A phenylalanine on a loop stands out at the edge of a largely helical binding site on the target, an ArsR family transcriptional regulator from Alphaproteobacteria.

Target sequence: MSSGVSIHDLARRRRQLIQIELDFFKSRTNTIIEILSYLVENDFSAPLSDIYENTQATEVSVRQHLRALEKLNLINRLDGENDRRAKVVTMTDHGRKHLLSYAEHLNDLLKDK

The starting design was an 85-residue minibinder that met this site mainly through its second helix.

Starting sequence: MQEEYKKLSEILKKSNNPKAKKQAEKVYLRSTFQMGNAFFKFADKVEDGKYSKKDEEDYYKELEEIDEKAVKALDEIEEEVKKAQ

Predicted complex (target, then binder):
Amino acid sequence: MSSGVSIHDLARRRRQLIQIELDFFKSRTNTIIEILSYLVENDFSAPLSDIYENTQATEVSVRQHLRALEKLNLINRLDGENDRRAKVVTMTDHGRKHLLSYAEHLNDLLKDK
Amino acid sequence: MQEEYKKLSEILKKSNNPKAKKQAEKVYLRSTFQMGNAFFKFADKVEDGKYSKKDEEDYYKELEEIDEKAVKALDEIEEEVKKAQ
Repeated sequence: MSSGVSIHDLARRRRQLIQIELDFFKSRTNTIIEILSYLVENDFSAPLSDIYENTQATEVSVRQHLRALEKLNLINRLDGENDRRAKVVTMTDHGRKHLLSYAEHLNDLLKDK
Repeated sequence: MQEEYKKLSEILKKSNNPKAKKQAEKVYLRSTFQMGNAFFKFADKVEDGKYSKKDEEDYYKELEEIDEKAVKALDEIEEEVKKAQ
């Protein structure tokens, strides 16, 4: 038995975190988190090609997850300024607020004593 | 560990600078993703039966480091706002 944390409590928190990800993103995959994390680090906007290069998933998988995020109104896909084939993925205002709410739930779970 | 929340709240309530608010939100989201990753790494070891006292200590130390870096980044944002005034 751990001296500072209950194994039972840790398993419960793990299940709760998974449920939070499902509630907020309709999917619990590393690809969703990689895409969102990359967008956050790039001021909530990045070329699609950069997202492909900076995630571990296939381009097909990335596009599937981006389509899902777009259906949730969390991102938009826009043509590049000088190249219609070059898409830019931008987080919507709703998406940014959605992520902040996700962060509040996650941090509440992690600080729970 | 919760110093980040205090700093974020101060920036969001007191600043009318949209750029500073956006940068503070970026810091908060980045640290949140990092803390989630740290938690899953530790919790997965426990599920696999590979738990140790050192793993628990490493987990809490990683959380502390994430919080310290976030607070430092938020301090820098506040300094940038003051310089723009």

All structures and binding outcomes described here were computed, not measured. Each variant was made from and compared with the template, the best design up to that point, and replacements were carried forward only where stated.

## Variant 1: position 22

Binder Lys22, which lay against target Phe44, was changed to Arg. Predicted binding was essentially unchanged. Arginine kept that contact and reached target Arg96, where like charges may have offset the added packing.

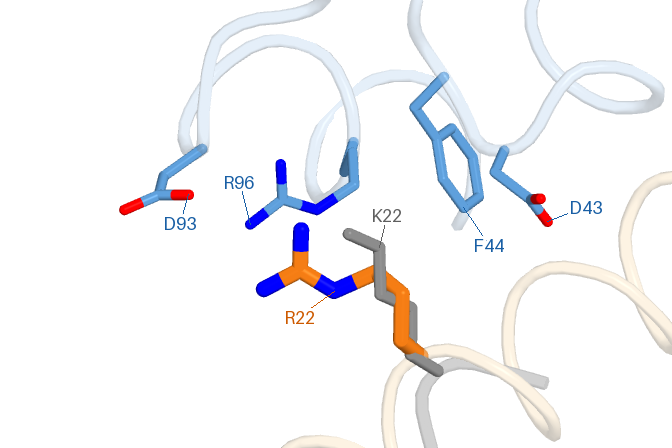
Lys22 (gray) to Arg (orange), with target Asp43, Phe44 and Arg96 in blue. These views use one predicted model apiece and draw its polar contacts as dashes; the discussion ignores those that don't recur across predictions.

## Variant 2: positions 2 and 32

Gln2 to Tyr accompanied Thr32 to Phe. Gln2 had touched target Lys111; Thr32 had contacted target Ala103 and Leu106 and hydrogen-bonded to Asn107. The pair was predicted to impair binding. Both rings reached Asn107, but its hydrogen bonds with binder Thr32 and Tyr28 disappeared, a plausible cause.

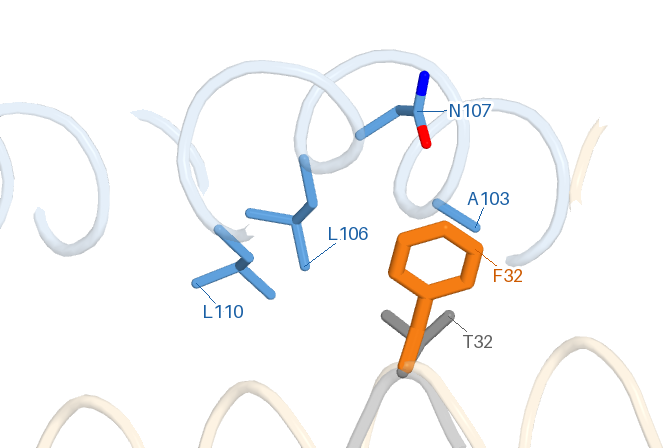
Thr32 to Phe, with target Ala103, Leu106 and Asn107.

## Variant 3: position 59

Tyr59, in the binder's third helix, only grazed target Leu110 and was replaced by Glu. A large predicted loss followed. Glutamate made no stable target contact, and small shifts elsewhere did not explain the result. The ring may have supported the binder's own fold.

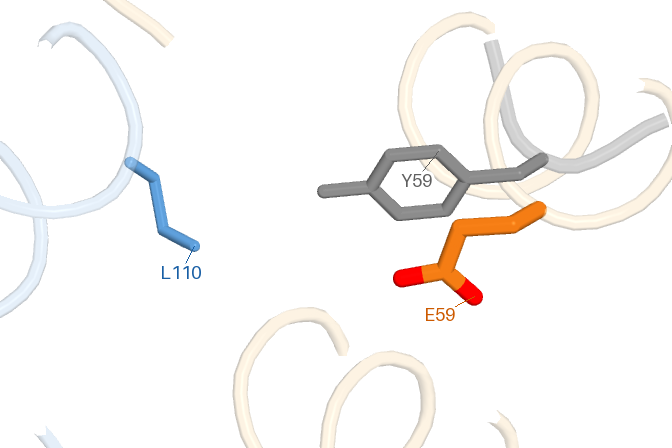
Tyr59 to Glu, with target Leu110.

## Variant 4: position 33

Binder Phe33, nestled among target Ile33, Leu36, Ser37, Val40 and Tyr102, became Tyr. This was predicted to be severely damaging. Of those partners only Ile33 and Ser37 remained, suggesting that the mostly nonpolar pocket could not accommodate a hydroxyl.

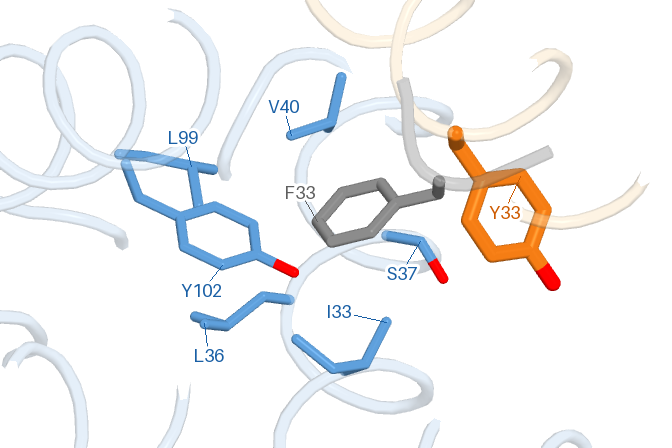
Phe33 to Tyr, with target Ile33, Leu36, Ser37, Val40 and Tyr102.

## Variant 5: positions 29 and 46

Leu29 to Ala was combined with Val46 to Ile. Leu29 had sat among target Val40, Phe44, Leu99 and Leu100, and Val46 against target Ile7 and Leu10. Predicted binding was greatly reduced, and the binder could not be placed reliably. Emptying the leucine's hydrophobic pocket was a likely cause, although neither replacement was isolated.

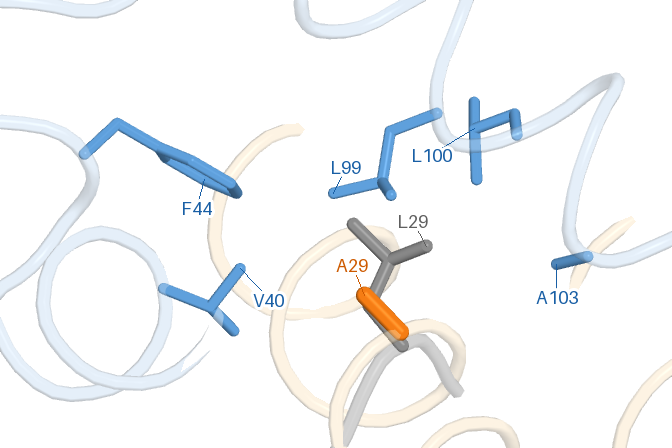
Leu29 to Ala, with target Val40, Phe44, Leu99 and Leu100.

## Variant 6: positions 40 and 46

Phe40 to Trp enlarged the ring facing target Arg14, Leu17 and Ile18, while Val46 to Met lengthened the side chain beside target Ile7 and Leu10. The pair was predicted to be tolerated. Those contacts persisted and methionine reached target Ala11, perhaps balancing a lost salt bridge between binder Asp44 and target Arg14.

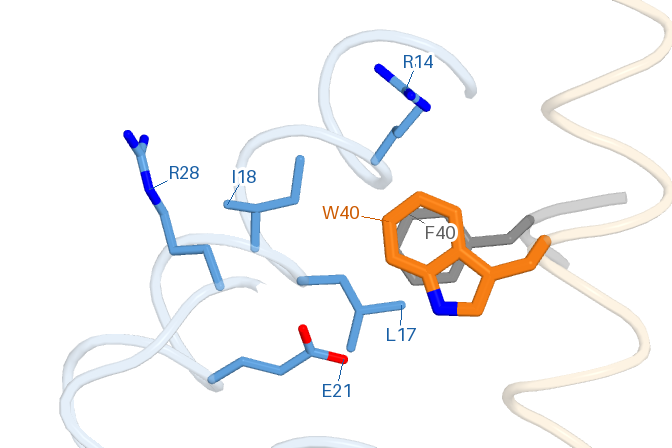
Phe40 to Trp, with target Arg14, Leu17 and Ile18.

## Variant 7: positions 25 and 51

Glu25 to Arg came with Tyr51 to Phe. Glu25 had formed a salt bridge with target Arg96 and touched Leu100; Tyr51, in a binder loop, had hydrogen-bonded to target Ser2. The predicted loss was large. No dependable complex emerged, leaving repulsion from Arg96 and the missing hydroxyl as possible causes.

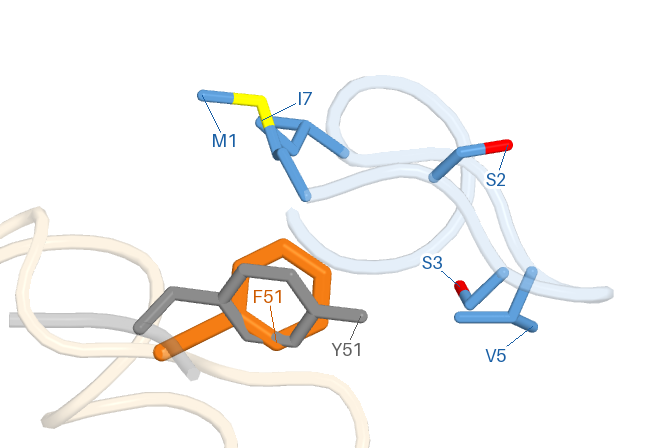
Tyr51 to Phe, with target Ser2, Val5 and Ile7.

## Variant 8: position 40

Binder Phe40, resting on target Arg14, Leu17 and Ile18, became Gln. Predicted binding stayed about the same. Glutamine retained only Leu17, implying that the ring's wider contacts contributed little.

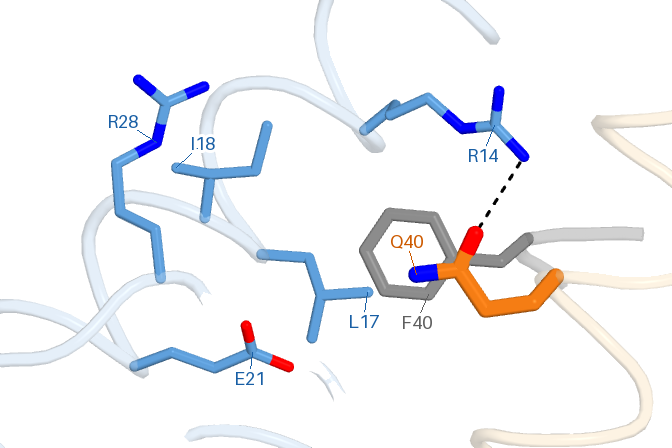
Phe40 to Gln, with target Arg14, Leu17 and Ile18.

## Variant 9: position 30

Binder Arg30, the salt-bridge partner of target Glu41, was changed to Leu. The replacement was predicted to be neutral. Leucine lay against target Val40 and Glu41, so nonpolar contact may have compensated for the charge pair.

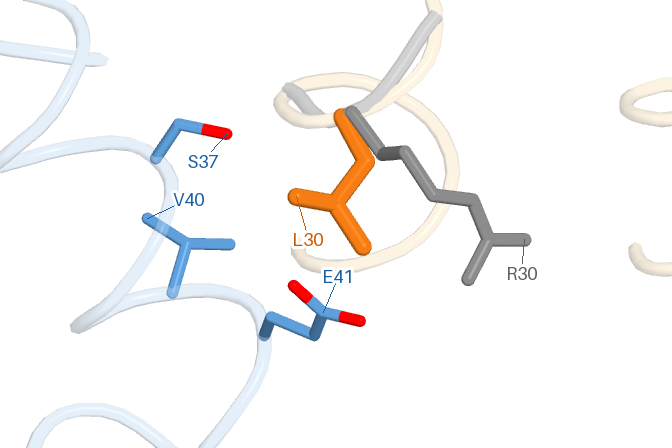
Arg30 to Leu, with target Val40 and Glu41.

## Variant 10: positions 25 and 36

Glu25 to Val was paired with Gly36 to Ala. Glu25 had engaged target Arg96 and Leu100, while Gly36 had brushed target Leu106 and Leu110. Predicted binding was little changed. Valine met target Phe44 and Leu100, apparently making up for the salt bridge, and alanine's contacts stayed marginal.

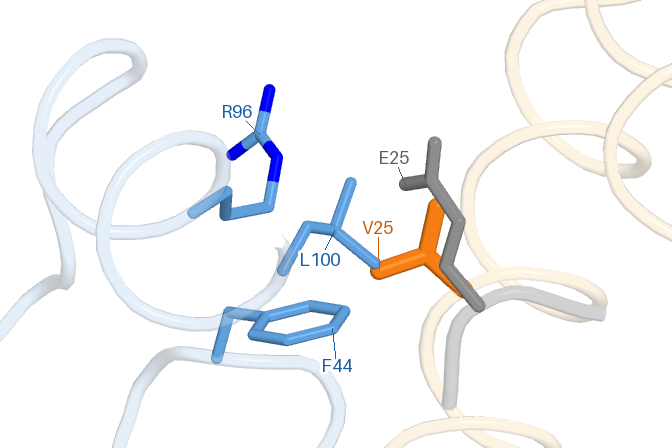
Glu25 to Val, with target Phe44, Arg96 and Leu100.

## Variant 11: positions 26 and 30

The replacements were Lys26 to Leu and Arg30 to Tyr. Lys26 had touched target Phe44, hydrogen-bonded to the Glu41 backbone and paired with Asp43; Arg30 had paired with target Glu41. The combination was predicted to be tolerated. Leucine contacted target Val40 and Phe44, and tyrosine Glu41, again suggesting that packing could replace salt bridges.

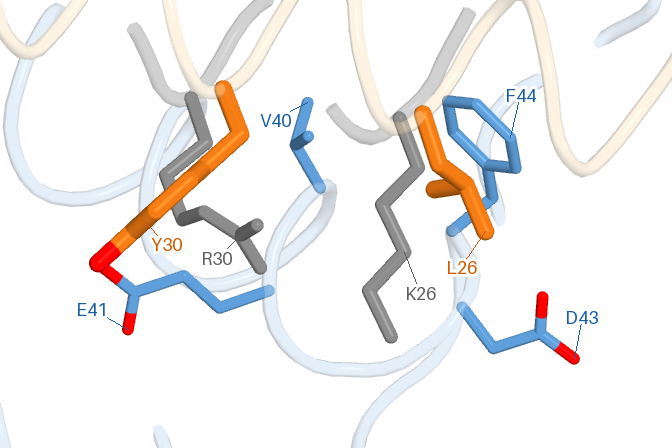
Lys26 to Leu and Arg30 to Tyr, with target Val40, Glu41, Asp43 and Phe44.

## Variant 12: position 28

Binder Tyr28, which lay on target Leu100 and Ala103 and hydrogen-bonded to Asn107, became Phe. This was predicted to improve binding, and the variant became the template. The ring lost its hydrogen bond but added target Glu104, while binder Gln2 gained a hydrogen bond to target Asp108. Without its hydroxyl, the ring may have settled more favorably against the target helix.

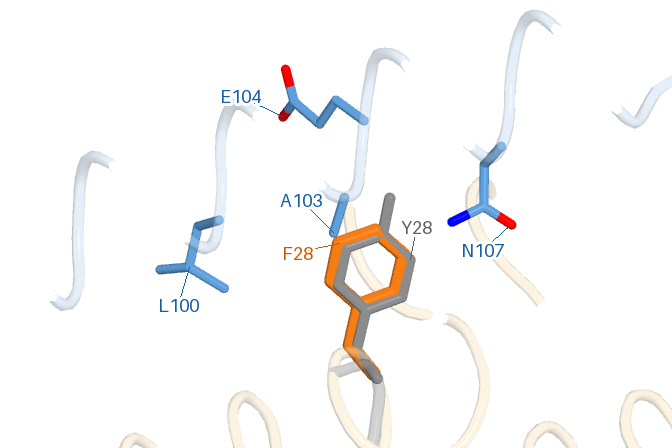
Tyr28 to Phe, with target Leu100, Ala103, Glu104 and Asn107.

## Variant 13: positions 35 and 63

Met35 to Phe was joined by Leu63 to Met in the third helix. Met35 had skimmed target Asn107 and Leu110; Leu63 had lacked any lasting target contact. The result was a predicted gain, and both entered the template. Each new residue grazed Leu110, and Phe35 also brushed target Leu106 and Asn107. Such faint contacts did not explain the gain, and neither replacement could be credited alone.

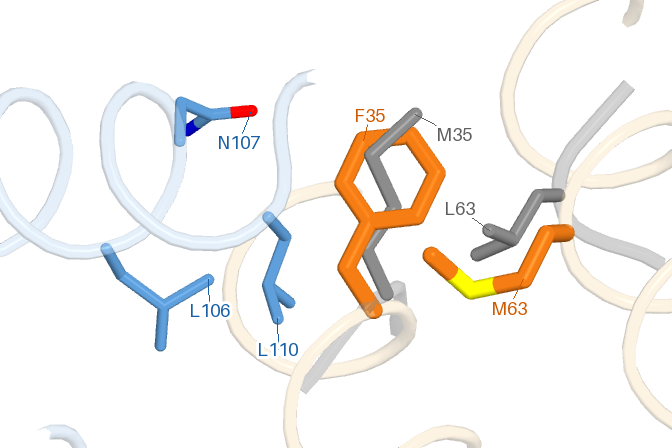
Met35 to Phe and Leu63 to Met, with target Leu106, Asn107 and Leu110.

## Variant 14: positions 22 and 29

Lys22 to Asn accompanied Leu29 to Gln. Lys22 had touched target Asp43 and Phe44, and Leu29 had occupied its hydrophobic pocket. Together they were predicted to diminish binding sharply. Glutamine kept the pocket contacts and both residues formed new hydrogen bonds, which probably failed to repay the cost of burying a polar amide.

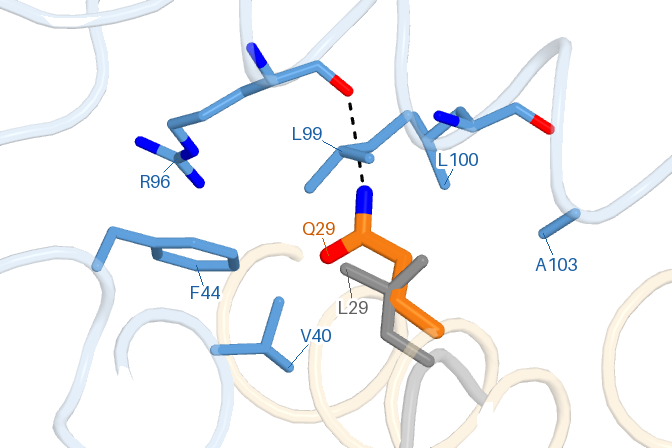
Leu29 to Gln, with target Val40, Phe44, Arg96, Leu99 and Leu100.

## Variant 15: position 40

Phe40 to Gln was repeated on the current template, where the ring touched target Arg14, Leu17, Ile18 and Glu21. Predicted binding was again essentially unchanged. Only the Leu17 contact survived, further evidence that this ring was dispensable.

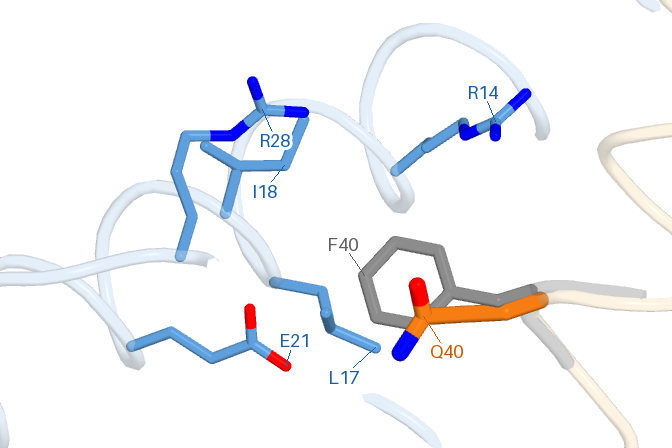
Phe40 to Gln, with target Arg14, Leu17, Ile18 and Glu21.

## Variant 16: positions 29 and 33

Leu29 to Tyr and Phe33 to His altered neighboring pocket residues that both touched target Val40 and Leu99. Predicted binding was strongly reduced. Tyrosine left target Phe44 and Leu100 for Ser37 and Tyr102, and histidine retained only target Ile33. Both pockets probably ended up poorly filled.

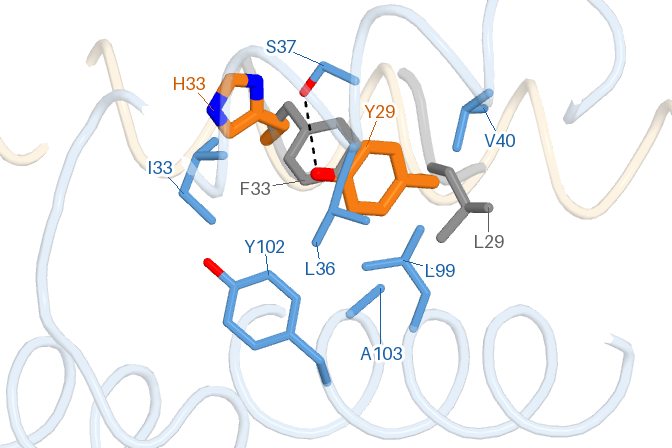
Leu29 to Tyr and Phe33 to His, with target Ile33, Ser37, Val40, Leu99 and Tyr102.

## Variant 17: positions 35 and 43

Phe35 to Val was combined with Ala43 to Thr. Phe35 had lightly contacted target Leu106, Asn107 and Leu110, and Ala43 had adjoined target Arg14. There was no clear predicted gain or loss. Valine rested on Leu106, while threonine met target Leu10 and hydrogen-bonded to Arg14. Either the ring was unnecessary or threonine compensated for it.

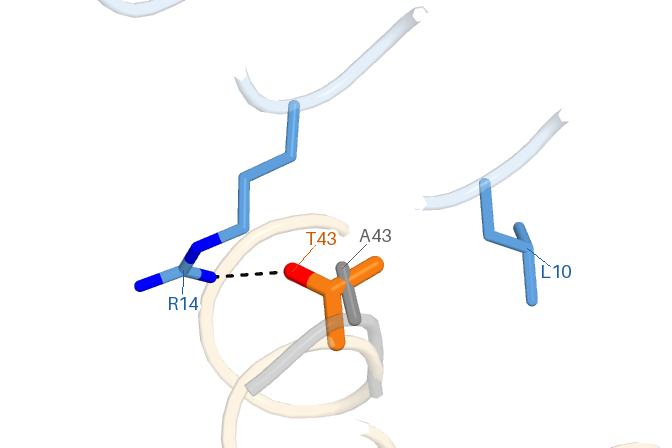
Ala43 to Thr, with target Leu10 and Arg14.

## Variant 18: position 47

Binder Glu47, just within reach of target Arg14, became Leu. This was predicted to be tolerated. Leucine found target Ala11 while binder Ala43 lost contact with Arg14, possibly an even exchange.

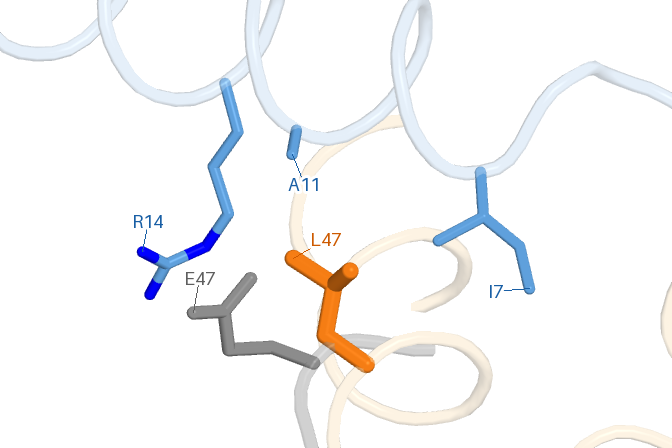
Glu47 to Leu, with target Ile7, Ala11 and Arg14.

## Variant 19: positions 29 and 51

Leu29 to Val shortened the residue among target Val40, Phe44, Leu99 and Leu100, and Tyr51 to Arg replaced a ring that grazed target Ile7. The pair was predicted to impair binding. Arginine hydrogen-bonded to the backbone of target Val5, but valine no longer reached Phe44. An underfilled pocket was a plausible cause, though arginine may have contributed.

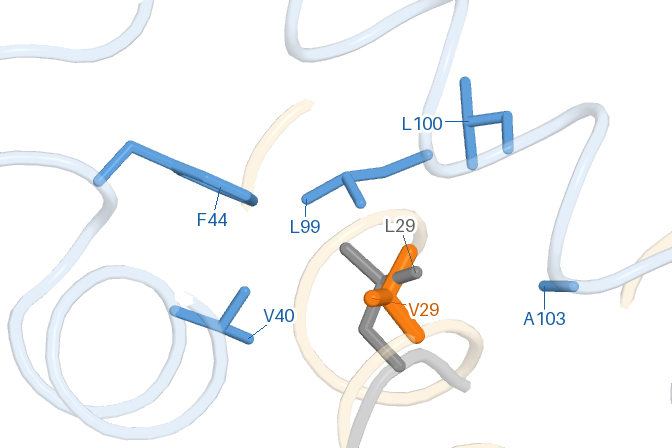
Leu29 to Val, with target Val40, Phe44, Leu99 and Leu100.

## The resulting design

The best design was variant 13, carrying Tyr28 to Phe, Met35 to Phe and Leu63 to Met. Its predicted binding was greatly improved over the start, and its interface was modelled with confidence.

Final sequence: MQEEYKKLSEILKKSNNPKAKKQAEKVFLRSTFQFGNAFFKFADKVEDGKYSKKDEEDYYKEMEEIDEKAVKALDEIEEEVKKAQ

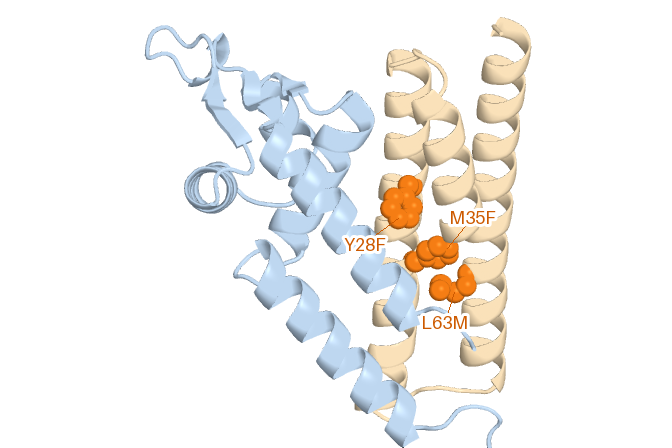
The final complex, with the target pale blue, the binder pale orange and the replaced side chains as orange spheres.

The predictions favored a helix presenting Leu29 to target Val40, Phe44, Leu99 and Leu100, and Phe33 to the adjoining pocket around target Leu36 and Tyr102. They also favored Phe over Tyr at binder position 28, the Phe35 and Met63 pair, and Tyr over Glu at position 59. Binder Phe39 made broad contact around target Leu10 and Leu17 but was never varied.

Binder positions 22, 25, 26, 30, 40, 43, 46 and 47 each accepted an alternative, and several salt bridges could be exchanged for nonpolar contact. The predictions argued against a polar ring at position 33 and against smaller, polar or aromatic residues at position 29, although those at 29 were always tested alongside another replacement. With the same reservation, they favored keeping a small hydrogen-bonding residue at position 32, facing target Asn107, and avoiding a positive charge at position 25, opposite target Arg96.